The binder covers a patch of a bacterial nuclear transport factor 2 family protein where a helix, offering both greasy and polar side chains, lies beside a set of strands.

Target sequence: MQRLIPLLLVVFMTACAGTSPHNTTQTQSSGGKNTPSYVVTKFLDAFVKNDFGTAFKYIHSNATDRQGYVSRMKNLVEQSNNRITNFNLMGTRIIGDIAYAIVELEIQETLSGGNTNIRYTKNQYELTTFDGKWKIVKDHGCVENCTDKKG

Starting binder, 72 residues: DEEREKALEKLYKFLMKALEEGDYNGQPGVGEEEVRSLIESRSPEDLRLAAIYLYAAGLISDEEFKEAMKLF

Predicted starting complex, target first:
């Protein structure tokens, strides 16, 4: 039941989906490294390079330590035949200690014949602060054009 | 193959419990509803993928994952 409360906050944000906040007069040039957009960007930048140790810096996890995360992400990439090859941060929204980011992911699927297929999804990331630092706490999965996950 | 069907049914129940009791933080490109859909499909390949995602999220242990993969 506690997980539904964050979803209600996401519903509040849906009013902005068609009118996405496109202004960015909020400069982040000087101290911008502790922002939701920076954190998501650094996480995905590391993740697409398979640098899972660096990616771990930008998430909050009670489930694994860094070494456990690295080994499990290697297993995921190897066994799922899907990997994120690129991304585009579409926007972020901050509501107190919670932030949401919409990211378009480019996903490469390797087929049994060695051919590849590329698909795009828009995922919603949720972030919160720990000791004043933003961390990713959840990938809510696809929130737009969520067709055909497995073929 | 009645033994395999029984093992897959046990795997289904185990994965659904792990998802419901855990805090699935998601994996890039795969959210909670996608994993739930894989488990609810009950097909062997979808159960295999769900185990991979739950293991990646830390919701099942190394030993549990190793045991689950023996079915595949």
């Amino acid at each position: 039941m506690q997980r539904l409360i964050p979803l209600l906050l996401v519903v509040f944000m849906t009013a902005c989906a068609g009118t996405s906040p496109h202004n960015t007069t909020q400069t982040q040039s000087s101290g911008g490294k502790n922002t939701p957009s920076y954190v998501v960007t650094k996480f995905l930048d590391a993740f697409v390079k398979n640098d899972f140790g660096t990616a771990f810096k930008y998430i909050h996890s009670n489930a694994t330590d860094r070494q456990g995360y690295v080994s499990r992400m290697k297993n995921l990439v190897e066994q799922s035949n899907n990997r994120i090859t690129n991304f585009n941060l579409m926007g972020t929204r901050i509501i107190g200690d919670i932030a949401y980011a919409i990211v378009e992911l480019e996903i490469q699927e390797t087929l049994s014949g060695g051919n590849t297929n590329i698909r795009y999804t828009k995922n919603q990331y949720e972030l919160t602060t720990f000791d004043g630092k933003w961390k990713i706490v959840k990938d809510h999965g696809c929130v737009e054009n969520c067709t055909d996950k497995k073929g | 193959d009645e033994e395999r069907e029984k093992a897959l049914e046990k795997l289904y129940k185990f994965l659904m419990k792990a998802l419901e009791e855990g805090d699935y933080n998601g994996q890039p490109g795969v959210g909670e509803e996608e994993v739930r859909s894989l488990i609810e499909s009950r097909s062997p390949e979808d159960l295999r993928l769900a185990a991979i995602y739950l293991y990646a999220a830390g919701l099942i242990s190394d030993e549990e994952f190793k045991e689950a993969m023996k079915l595949f």

The binder's third helix lies along target R72, N75, L76, Q79 and S80, while a binder loop reaches target F47, I84 and D139. All structures and binding effects here are model predictions, not experimental findings. Each variant is made from, and compared with, the best design so far, called the reference.

## Variant 1

Is binding tighter or looser after P28→F?

Prediction: Tighter. In the binder's loop, proline packs against target F47 and I84. Phenylalanine keeps F47 and trades I84 for M73 and L76, while binder Q27 gains target F43. The larger ring probably fills this greasy patch better, outweighing a lost backbone hydrogen bond between binder N25 and target D139. The change is carried forward.

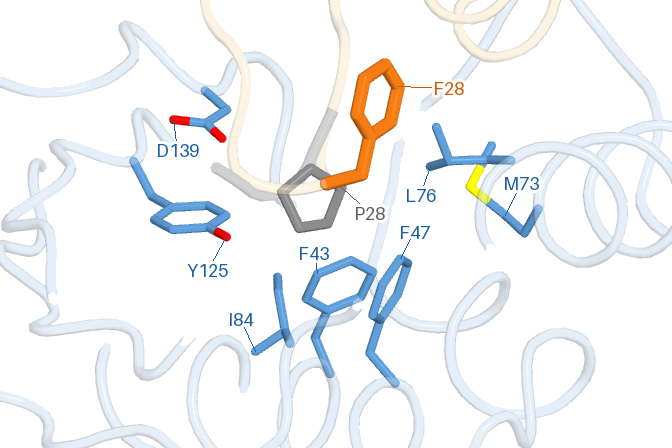
P28→F near target F47, M73, L76 and I84, with the old side chain gray, the new one orange and target residues blue. Here and below, any dashes link polar atoms that lie close in one sampled model; the text goes by what most predictions agree on, which may be fewer bonds.

## Variant 2

Should I prioritize R48→E, Y53→M and A56→I when choosing which binders to make?

Prediction: No; binding falls sharply. In the reference's third helix, R48 hydrogen-bonds to the backbone of target Q79, Y53 rests on target L76 and S80, and A56 also meets L76. The variant has no reliable pose, so the damage cannot be traced to one change.

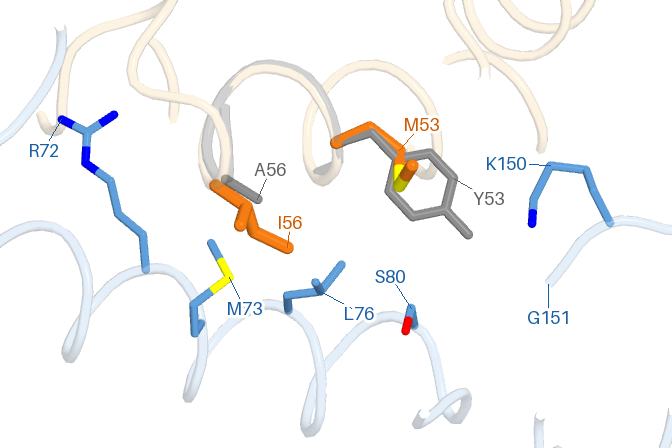
A56→I and Y53→M laid onto the earlier pose, near target M73, L76 and S80.

## Variant 3

Is binding lower or higher after G26→N, F28→W and R48→T?

Prediction: Much lower. Tryptophan keeps phenylalanine's target partners, and binder position 26 still only brushes target D139. Threonine loses arginine's hydrogen bond to target Q79, and binder L49 leaves target S80. Weakened helix contacts are a plausible cause, though the loop changes may contribute.

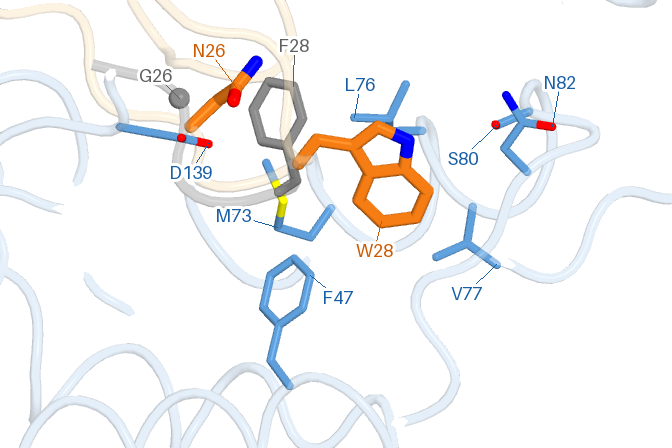
F28→W and G26→N near target F47, M73, L76 and D139.

## Variant 4

Would Q27→E, E32→G and Y55→V make the binder bind any differently from the reference?

Prediction: Yes, far more weakly. In the reference, Q27 packs against target F43 and I59, E32 forms a salt bridge with target K138, and Y55 lies against target R72 and N75. Glycine cannot form that bridge and valine offers less surface, but with no dependable pose these explanations remain guesses.

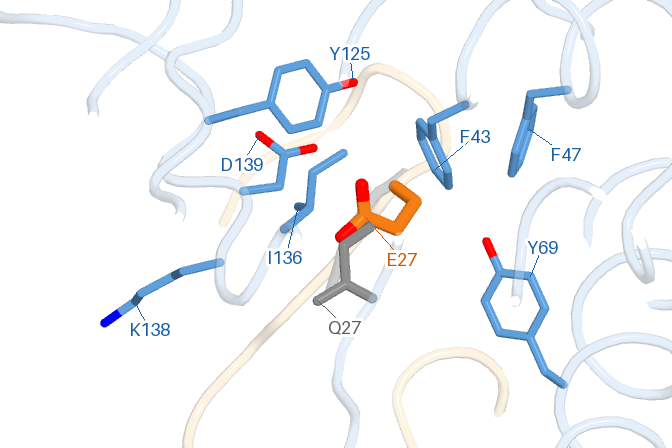
Q27→E near target F43, I136 and D139.

## Variant 5

Would ordering E34→R give me a better binder?

Prediction: No, a roughly equivalent one. Glutamate in the binder's second helix only grazes target G141 and C142. Arginine forms a salt bridge with target D148 but also approaches the positive target R119, so attraction and repulsion may cancel. The reference keeps E34.

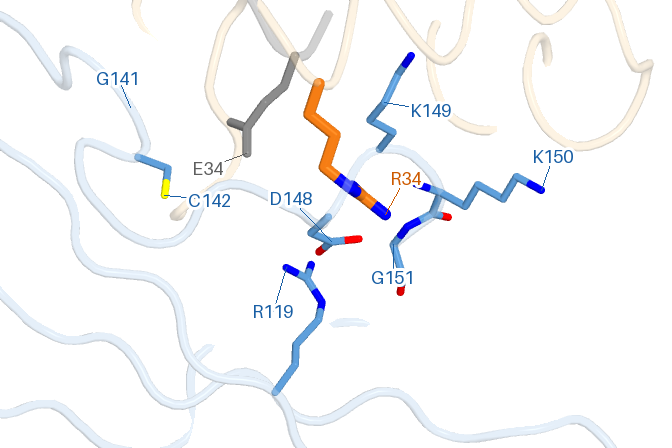
E34→R near target R119 and D148.

## Variant 6

Does G58→Q bring about stronger binding?

Prediction: No, binding weakens. The binder's loop glycine hardly meets target A63, T64 and R72, whereas glutamine packs against all three and hydrogen-bonds to the T64 backbone. The pose shifts, however. Binder Q27 loses target F43 and I59, and binder F28 trades target M73 for V77 and N82. That rearrangement may cost more than the new contacts return.

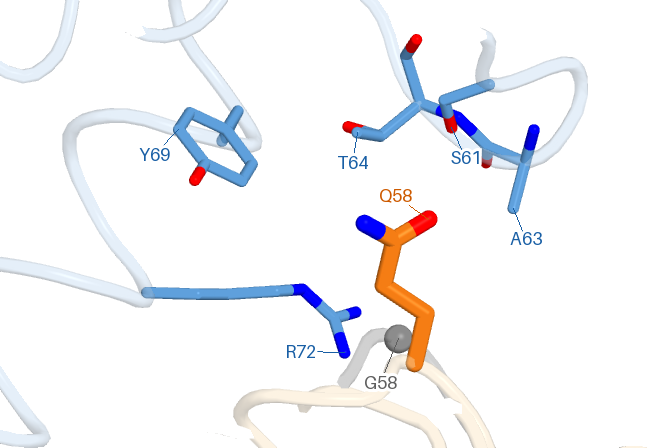
G58→Q near target A63, T64 and R72.

## Variant 7

Is binding tighter or looser after I52→Q, A57→E and S61→Q?

Prediction: Much looser. Isoleucine in the third helix packs against target L76 and Q79. Glutamine keeps Q79 and hydrogen-bonds to target N75, but gives up the greasy L76 contact. Binder positions 57 and 61 lose their faint contacts, binder I60 loses its backbone hydrogen bond to target R72, and binder Q27 loses its packing. Any of these losses could contribute.

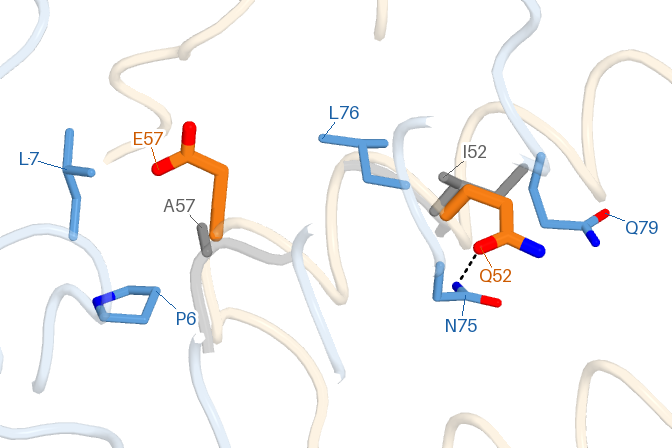
I52→Q and A57→E, with target N75, L76 and Q79.

## Variant 8

Should I prioritize F65→Y?

Prediction: Yes; binding rises. Phenylalanine in the binder's fourth helix rests on target N75. Tyrosine preserves that packing and adds a hydrogen bond to the same residue, probably because its hydroxyl suits the asparagine's polar amide. This variant becomes the reference.

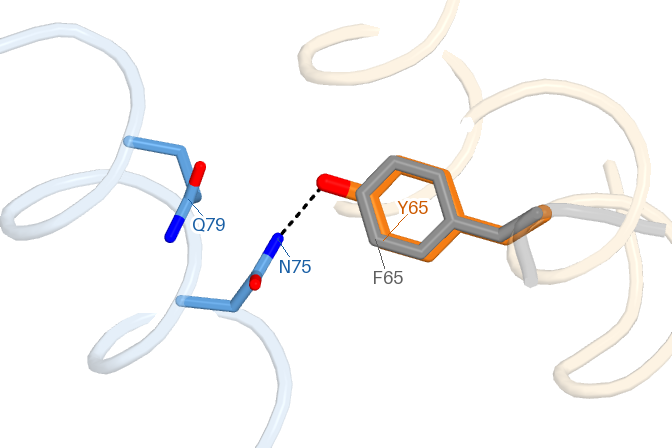
F65→Y near target N75 and Q79.

## Variant 9

Is binding lower or higher after D46→Q?

Prediction: Lower. Aspartate in the third helix forms a salt bridge with target K150, while neutral glutamine makes no lasting contact. The pose also moves, taking binder Q27 off target F43 and I59 and binder F28 off target M73. The charge pair may help hold this reference in position.

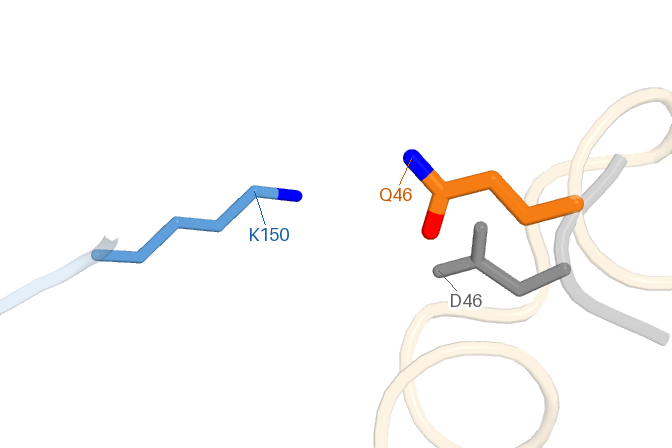
D46→Q near target K150.

## Variant 10

Would L38→E make the binder bind any differently?

Prediction: Yes, much more weakly. Neither side chain at this second-helix position contacts the target consistently, so direct contacts do not explain the result. The pose shifts, and binder Q27 and F28 lose packing. Possibly the leucine supports the binder's own fold in a way a charged residue cannot.

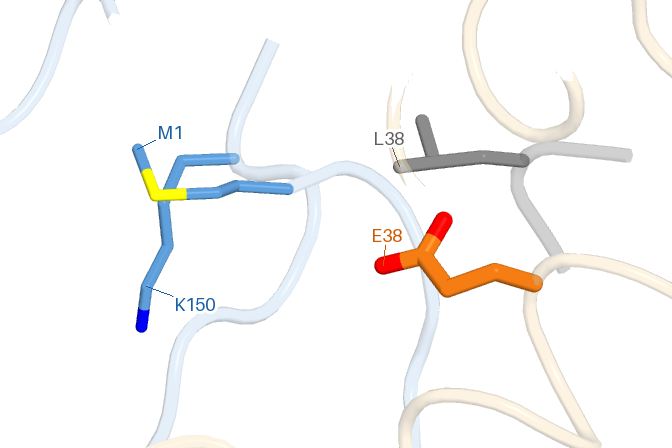
L38→E, with target M1 and K150.

## Variant 11

Would ordering Q27→D give me a better binder?

Prediction: No, a worse one. The loop glutamine packs against target F43, I59 and I136, and aspartate retains only F43. A shorter, charged side chain probably suits these hydrophobic neighbors poorly.

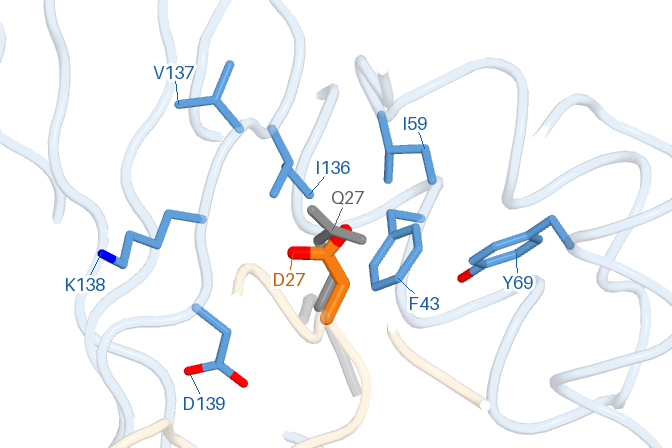
Q27→D near target F43, I59 and I136.

## Variant 12

Do L49→I, A56→L and D62→S bring about stronger binding?

Prediction: No, binding weakens greatly. In the reference, L49 meets target S80, A56 meets target L76, and D62 forms a salt bridge with target R72. Serine removes that charge and leucine may crowd L76, but no trustworthy pose emerges to show which matters.

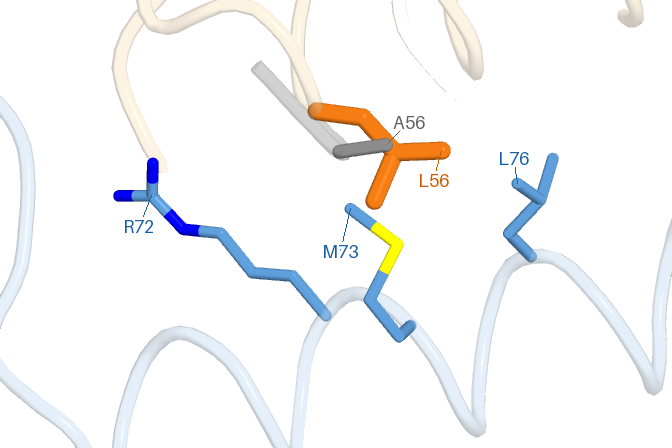
A56→L near target R72, M73 and L76.

## Variant 13

Is binding tighter or looser after Y24→F, Q27→Y and G58→Q?

Prediction: Tighter. In a shifted pose, binder position 27 leaves target F43, I59 and I136 and sets its new ring against target M73 and L76. Binder Q58 packs against target A63, T64 and R72 and hydrogen-bonds to the T64 backbone, while position 24 still just skims target K138. Binder N25 gains a hydrogen bond to target D139, although binder G29 loses one and binder E32 loses its salt bridge.

G58→Q alone lowers predicted binding in an earlier reference, so its value may depend on the other side chains; no single change can take the credit. All three are carried forward.

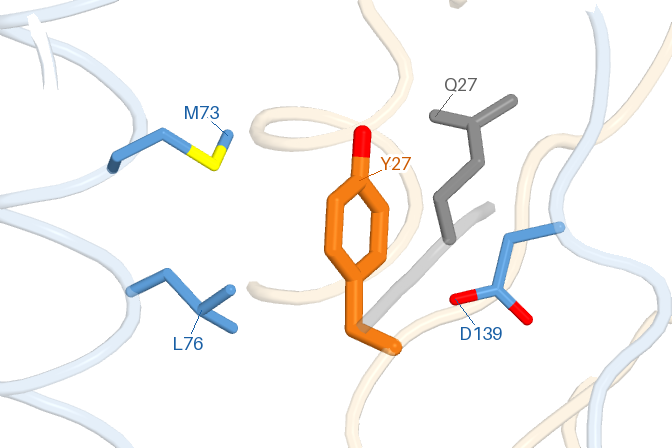
Q27→Y near target M73, L76 and D139, with the old binder laid onto the new pose.

## Variant 14

Should I prioritize R48→S?

Prediction: No; binding falls steeply. Arginine in the third helix hydrogen-bonds to target Q79, and serine, probably too short to reach, has no stable contact. This lone change suggests that losing R48 also contributes to the outcomes of the earlier variants carrying glutamate or threonine here.

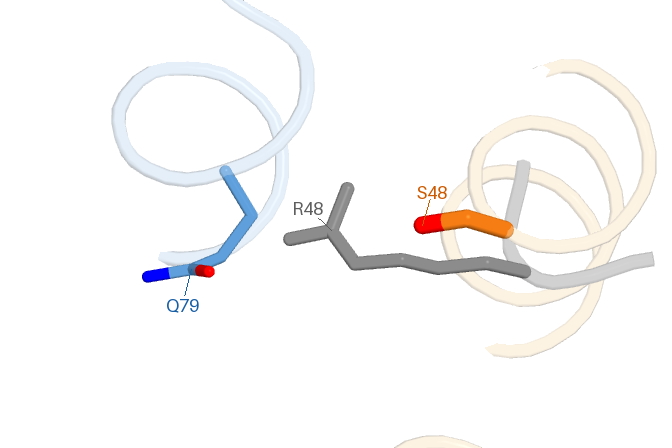
R48→S near target Q79.

## Variant 15

Is binding lower or higher after Y27→F, G31→T and D46→H?

Prediction: Far lower. The pose shifts, and the ring at binder position 27 leaves target M73 and L76 to sit only marginally against target D139. Binder position 31 remains peripheral, and position 46 loses its slight contact with target K150. Lost aromatic packing may matter, but the missing hydroxyl is not tested alone.

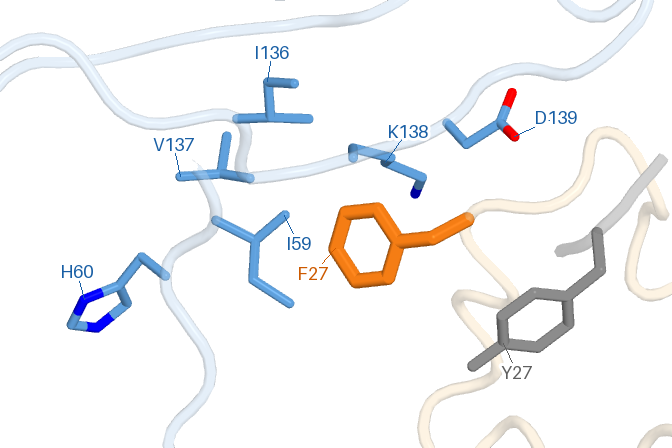
Y27→F near target K138 and D139, with the old binder laid onto the new pose.

## Variant 16

Would V30→Y, E34→V and Y55→G make the binder bind any differently?

Prediction: Yes, far more weakly. Binder positions 30 and 34 make only glancing contacts before and after. Glycine at 55 keeps the backbone hydrogen bond to target R72 but loses the ring's packing against R72 and N75. As the pose moves, binder G26 and G29 lose backbone hydrogen bonds to target D139 and C142. Both helix and loop appear less well seated.

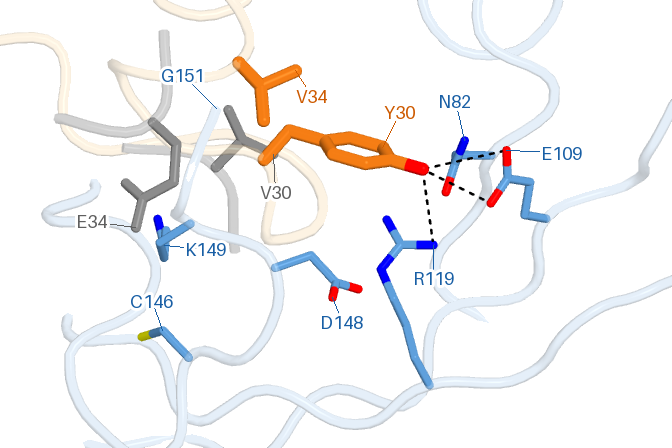
V30→Y and E34→V near target N82, R119 and D148.

## What the target wants

The best design is variant 13, which carries Y24→F, Q27→Y, P28→F, G58→Q and F65→Y. It is predicted to bind far better than the start, with a confidently modelled interface.

Final binder: DEEREKALEKLYKFLMKALEEGDFNGYFGVGEEEVRSLIESRSPEDLRLAAIYLYAAQLISDEEYKEAMKLF

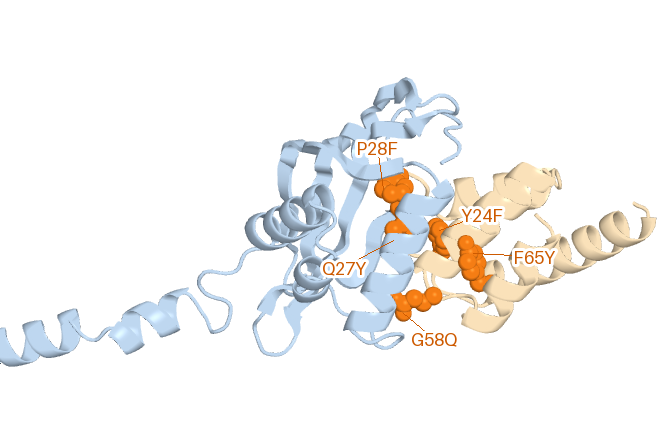
The final complex, with the target pale blue, the binder pale orange and side chains that differ from the start as orange spheres.

The predictions favor hydrophobic packing around target L76, supplied by binder Y27, F28, I52, Y53 and A56. Phenylalanine at 28 has the most direct support, and in the final pose it also reaches target N82, R83, I84 and I107.

Around that center, they favor polar partners with enough reach: binder R48 for target Q79 and binder Y65 for target N75. The best design also retains binder Y55 against target R72 and N75, binder D62 paired with R72, and loop backbone hydrogen bonds to target D139 and C142. Binder Q58 is favored only in combination.

The predictions argue against a short side chain at binder position 48, acidic residues at 27 or 38, and replacing D46. Bulkier residues at 56 also fare poorly, though only alongside other changes. An added contact is expected to help most when it leaves the existing packing intact.